# Designing a minibinder against YdeH

The target, diguanylate cyclase YdeH from Citrobacter: MIKKTIEIDTILLDLNQSIDAHYQWLVKMFRCTVSGDVNQPDIFDINSHCLCQFSQWLNNHPVHEPEEKGFVIKIIIAHEHMHTRGRELLRAIAEKRSEDHHFDSFQEALLAFTSAVMDYKIYLLNIRSNMDILNRITRAQSP

The starting binder, 66 residues: MKKRDLKLLKAMIKDYLKLNADNFKTPEDLKRAFEEVIKEVREDFGIDIDDDEKEEIEEVFKDVLQ

In silico complex, binder last:
Amino acid sequence: MIKKTIEIDTILLDLNQSIDAHYQWLVKMFRCTVSGDVNQPDIFDINSHCLCQFSQWLNNHPVHEPEEKGFVIKIIIAHEHMHTRGRELLRAIAEKRSEDHHFDSFQEALLAFTSAVMDYKIYLLNIRSNMDILNRITRAQSP
Amino acid sequence: MKKRDLKLLKAMIKDYLKLNADNFKTPEDLKRAFEEVIKEVREDFGIDIDDDEKEEIEEVFKDVLQ
């Protein structure tokens, strides 16, 4: 019980660090919008979703439960889609093409990614919360 | 700043606040985060923020606490 609680806390710590990597990617994307830079491979390469720091977490994250795998697969799909729409938006901006539908498409893809990550985080927090309840019951029953 | 830059910045702030909701429980947490975002935009990106733009950004932070 306590050992599994420590494992969930480790997964949550790693996930929160990966969320920070995603935020730093968004900051880089914004900087590219302002500067016009189109030479950042983790944004502009066709495989950019494999090159960002968040992808390193995805590639190295162990998945132990079948239900957990379902959450991670949704993150993988949404992550690649977000990179694709972000790249399309920034290319449209750099090429001085119409941006409006690209903004809408990217916002939708970003929301889908954010929701997939939050769904997984909530799943982990629910496991953590259930372990806390069981630990309190066990301690209250121990003489 | 350009309309598109403000639109993208607001989307990024919403994403950040949603993914880090555990860190923003009180109005003081949000006030601190708002001030840091304004500082970052001015200092790191070199972008002037007028009062109307600042209010638009602030509204994103207020919506989080609901």

The site is helical, with a hydrophobic stretch that includes target Tyr23, Leu26, Phe30, Phe103 and Leu110, flanked by charged target residues such as Glu99 and Lys121. The binder lays helix 1 along it, with further contacts from helix 2 and a loop.

All structures and outcomes here come from computational prediction, with nothing measured in the lab. Each trial alters the current lead, the best design so far. Residues belong to the binder unless marked as the target's.

1. Leu8Gln/Asn20Asp alters helix 1, where Leu8 sits against target Phe30, Thr33, Phe103 and Phe106, and Asn20 grazes target Ile19. By the model's reckoning, the variant binds more weakly than the starting design. Gln8 hydrogen-bonds to target Thr33 but leaves target Phe103 and Phe106, while Asp20 lies near the target's own Asp20. Lost hydrophobic packing, charge repulsion or both may be responsible.

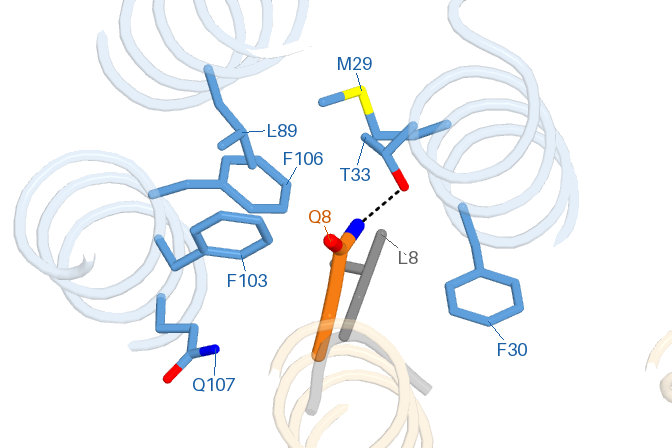
Leu8Gln near target Phe30, Thr33, Phe103 and Phe106, with the old side chain gray, the new one orange and target residues blue. Throughout, dashed lines are the polar contacts of just the one model drawn; the discussion ignores those that don't recur across predictions.

2. Lys14Asn/Asp22Glu also changes helix 1: Lys14 has no steady target contact, and Asp22 forms a salt bridge with target Lys121. Predicted binding is better, and this variant becomes the current lead. Glu22 keeps the bridge, Asn14 brushes target Leu111, and Lys18 gains contact with target Met118. Glutamate's extra reach may suit the bridge, though neither substitution can be credited alone.

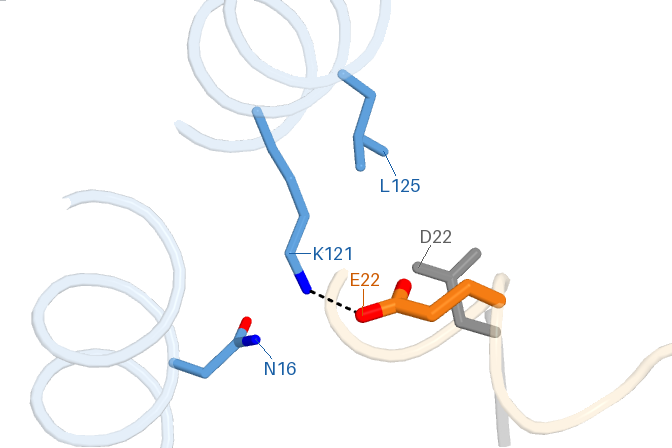
Asp22Glu with target Asn16, Lys121 and Leu125.

3. Leu9Phe enlarges a helix 1 residue that now only skims target Phe30. The resulting binder is expected to hold about as tightly as the current lead, which stays. Phe9 rests against target Phe30, but the fuller contact apparently adds little.

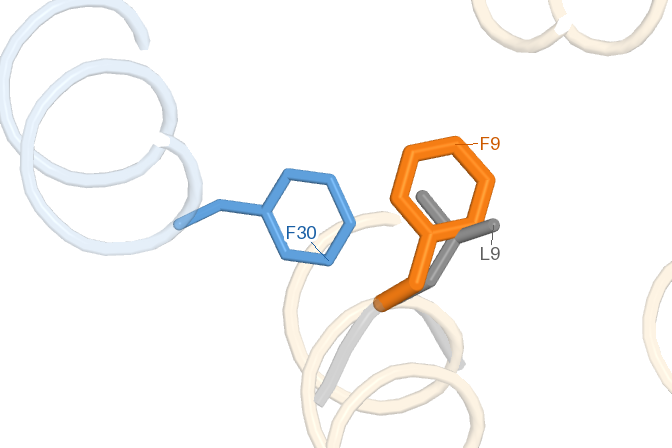
Leu9Phe beside target Phe30.

4. Arg4Ile replaces an arginine early in helix 1 that touches target Ile93 and forms a salt bridge with target Glu99. The model rates the variant a stronger binder, and it becomes the current lead. Ile4 gives up the bridge and nestles against target Ile93, Glu99 and Phe103. A compact hydrophobic side chain probably suits this patch better than a long, charged one.

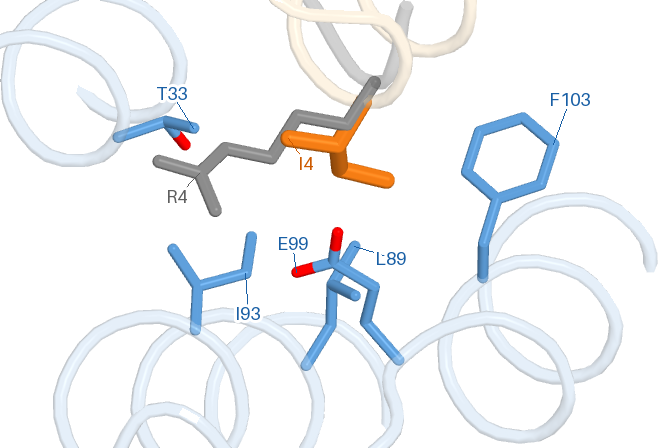
Arg4Ile with target Ile93, Glu99 and Phe103.

5. Glu35Gln/Ile47Leu changes Glu35 in helix 2, which has no regular target partner, and Ile47 in the loop, which leans on target Phe30. Computed binding is on par with the current lead, so neither is kept. Gln35 stays off the interface and Leu47 preserves the contact, as fits conservative substitutions. A new backbone hydrogen bond between Asp44 and target Arg31 brings no evident benefit.

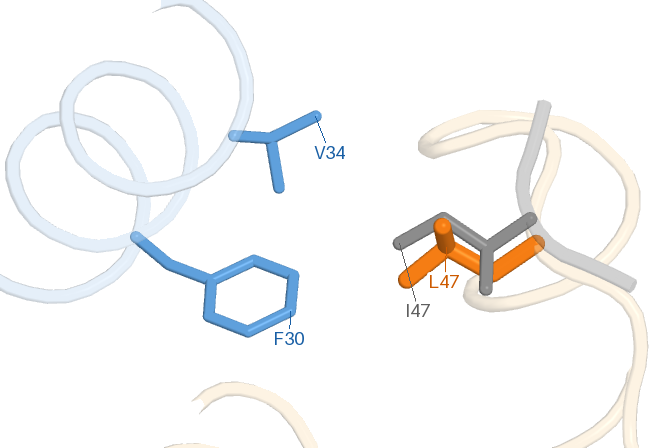
Ile47Leu with target Phe30 and Val34.

6. Lys18Gln removes the charge from a helix 1 residue lying against target Thr114 and Met118. The result is predicted to bind about as tightly as the current lead and is not adopted. Gln18 retains only target Thr114, suggesting that the charge and the methionine contact are dispensable.

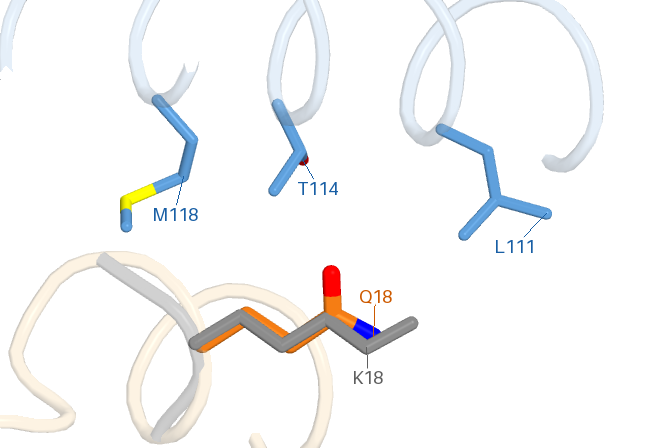
Lys18Gln with target Leu111, Thr114 and Met118.

7. Glu22Gln/Glu40Val removes two acids: Glu22 pairs with target Lys121, and Glu40 in helix 2 just reaches target Tyr23. The model judges this variant a weaker binder than the current lead. Gln22 merely grazes the lysine, and Val40 makes no lasting contact. The broken salt bridge is the likelier cause, although the two effects are not separated.

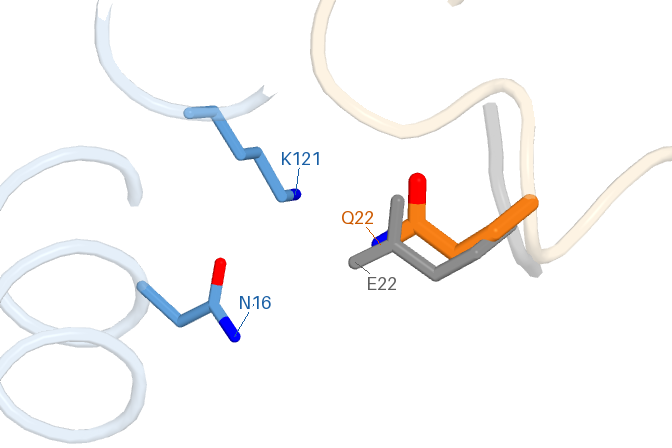
Glu22Gln with target Asn16 and Lys121.

8. Ile4Val shortens the side chain that meets target Ile93, Glu99 and Phe103. Modelled binding roughly matches the current lead, and Ile4 stays. Val4 loses target Phe103, so the earlier gain here probably owes more to compact, hydrophobic character than to that contact.

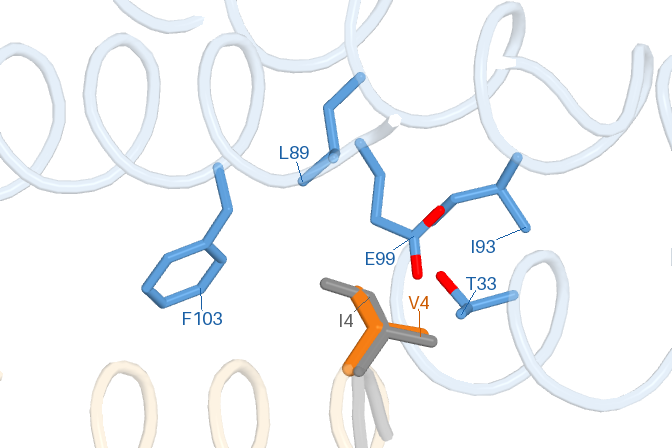
Ile4Val with target Ile93, Glu99 and Phe103.

9. Met12Ile acts in the middle of helix 1, where methionine covers target Leu26, Val27 and Phe30. The resulting binder is predicted to be tighter and becomes the current lead. Ile12 trades target Val27 for target Tyr23, and Ala11 gains contact with target Phe103. The branched side chain may fit this surface while giving up less freedom than flexible methionine.

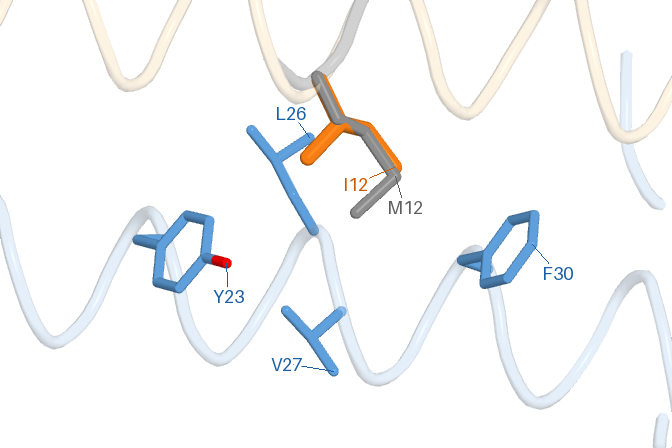
Met12Ile with target Tyr23, Leu26, Val27 and Phe30.

10. Tyr16Trp enlarges the helix 1 ring that rests on target Tyr23. In the model, the variant binds more weakly than the current lead. Trp16 keeps that contact, and both it and Asp15 gain hydrogen bonds to the tyrosine. However, Ile12 loses target Tyr23, and Asp15 loses its packing against target His22 and Leu26. The larger ring seems to unsettle its neighbours.

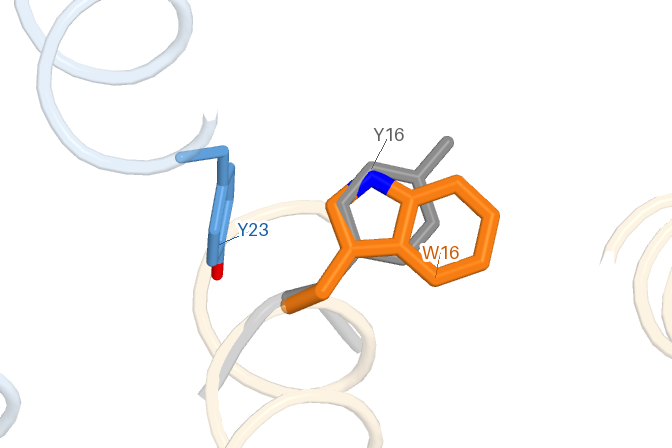
Tyr16Trp beside target Tyr23.

11. Asn23Lys adds a charge at a helix 1 position with no consistent target contact. Predicted binding is level with the current lead, which is retained. Lys23 only brushes target Asp20, probably too loosely for the opposite charges to matter.

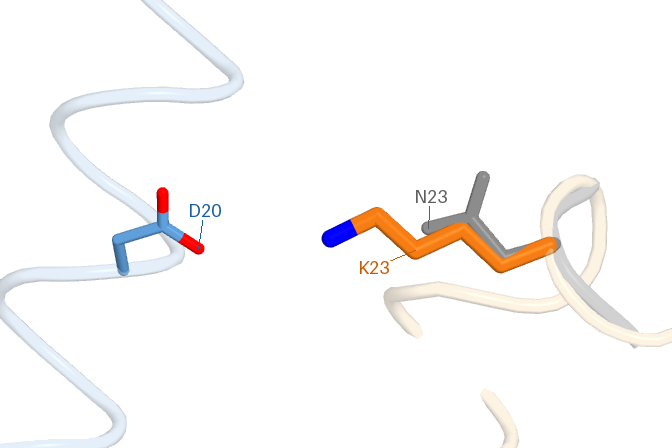
Asn23Lys beside target Asp20.

12. Ala11Leu expands a small helix 1 residue touching target Phe103. The variant is expected to bind about as tightly as the current lead and is set aside. Leu11 reaches target Phe103, Phe106, Gln107 and Leu110, but Lys7 loses its salt bridge to target Asp100, and Asp15 its packing against target His22. Gains and losses may cancel.

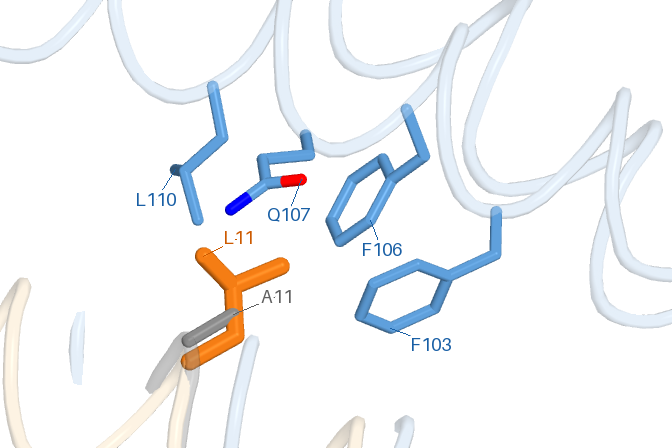
Ala11Leu with target Phe103, Phe106, Gln107 and Leu110.

13. Glu22Trp puts an aromatic ring in place of the acid paired with target Lys121. By the model's estimate, this is a weaker binder than the current lead. Trp22 lies against target Leu125, and the bridge is gone. This single substitution strengthens the inference that the charge pair matters.

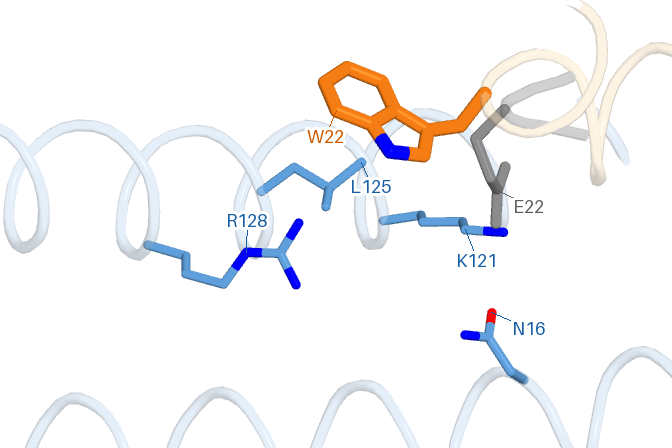
Glu22Trp with target Lys121, Leu125 and Arg128.

14. Ala11Met lengthens the alanine next to target Phe103. Computed binding is worse than that of the current lead. Met11 reaches the same target residues as Leu11 did, and Asp15 again loses packing against target His22. This time Leu8 also loses target Phe106, and Leu19 its backbone hydrogen bond to target Lys121, which may explain why methionine fares worse than leucine.

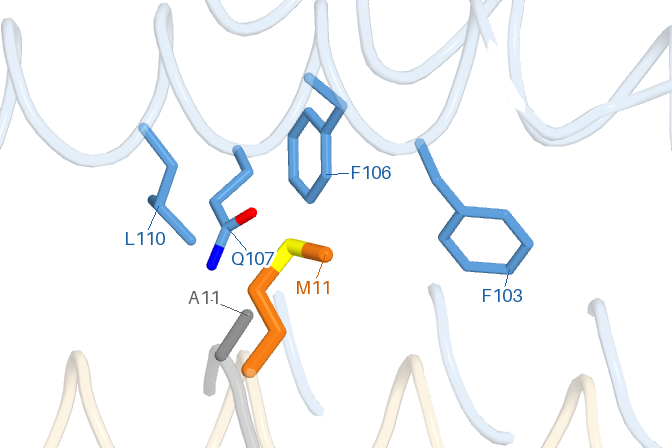
Ala11Met with target Phe103, Phe106, Gln107 and Leu110.

15. Ile12Phe introduces a ring where isoleucine meets target Tyr23, Leu26 and Phe30. The resulting binder is modelled as looser than the current lead. Phe12 leaves target Tyr23 and extends to target Met29, Phe106 and Leu110, while Leu8 shifts from target Phe30 toward target Leu89 and Phe103. The ring probably crowds its neighbour out of position.

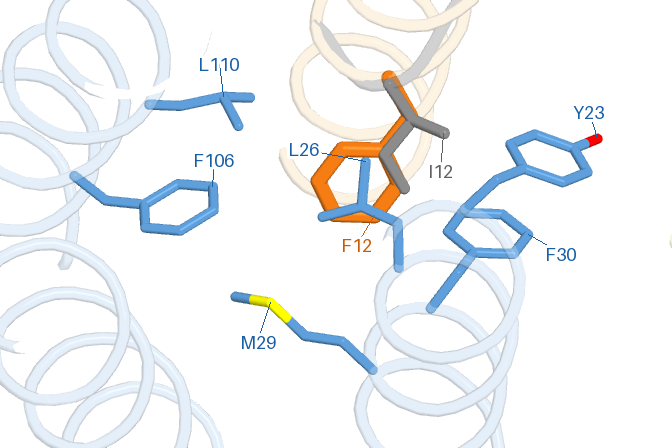
Ile12Phe with target Tyr23, Leu26, Met29, Phe30, Phe106 and Leu110.

16. Glu22Arg/Phe45Leu reverses the charge facing target Lys121 and shrinks a helix 2 residue resting on target Phe30 and Arg31. The model finds the variant a weaker binder than the current lead. Leu45 keeps both contacts, whereas Arg22 loses the bridge and meets target Leu125. Charge reversal is the likelier cause, though Leu45 may contribute.

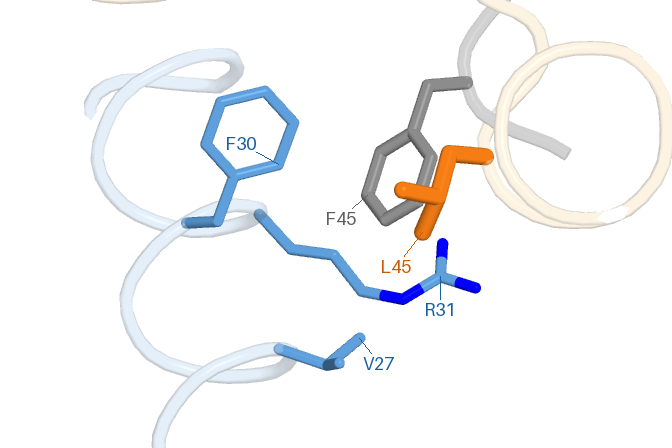
Phe45Leu with target Val27, Phe30 and Arg31.

17. Lys7Arg/Ile47Leu changes Lys7 in helix 1, which bridges to target Asp100 and touches target Phe103, along with the loop residue on target Phe30. Predicted binding is comparable to that of the current lead, which stands. Arg7 adds a salt bridge to target Asp104, and Leu47 adds target Val34. The contacts do not explain the lack of gain.

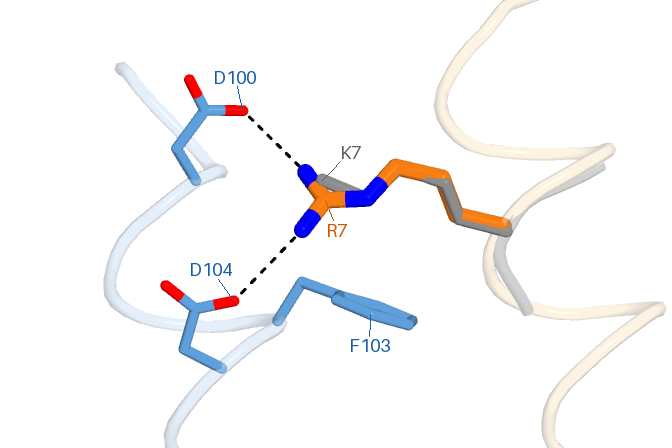
Lys7Arg with target Asp100, Phe103 and Asp104.

The best design overall carries Arg4Ile/Met12Ile/Lys14Asn/Asp22Glu. Its interface is modelled with confidence, and it is predicted to bind far better than the starting design.

Its sequence: MKKIDLKLLKAIINDYLKLNAENFKTPEDLKRAFEEVIKEVREDFGIDIDDDEKEEIEEVFKDVLQ

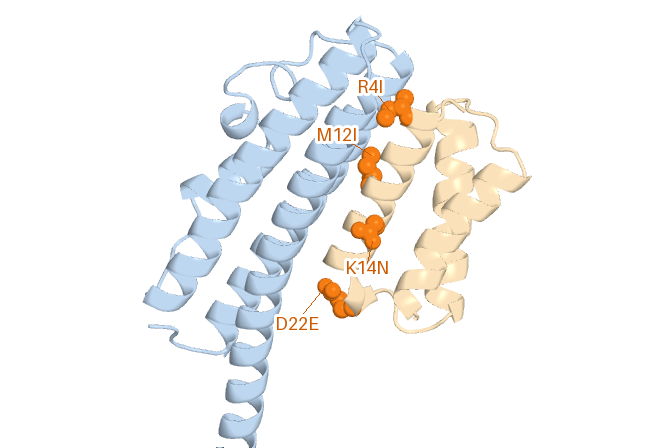
The final complex, with the target pale blue, the binder pale orange and side chains that differ from the start as orange spheres.

Against this target, the predictions favor a helix with a closely fitted hydrophobic face: isoleucine or valine at position 4 by target Ile93, isoleucine at 12 by target Tyr23, Leu26 and Phe30, and probably leucine at 8. They also favor an acid at 22 opposite target Lys121, tyrosine over tryptophan at 16, and alanine or leucine at 11.

Asp15, hydrogen-bonded to target His22 and Thr114, and Leu19, set against target Ile19, Val117 and Met118, also carry the modelled interface, though neither is varied. Phe45 and Ile47 cover target Phe30, and positions 7, 9, 18, 23 and 47 tolerate the alternatives tried.

The predictions argue against losing the acid at 22, against Met11, Phe12 and Trp16, and against Gln8 combined with Asp20. Extra contacts alone are a poor guide, since a larger side chain can gain them at its neighbours' expense.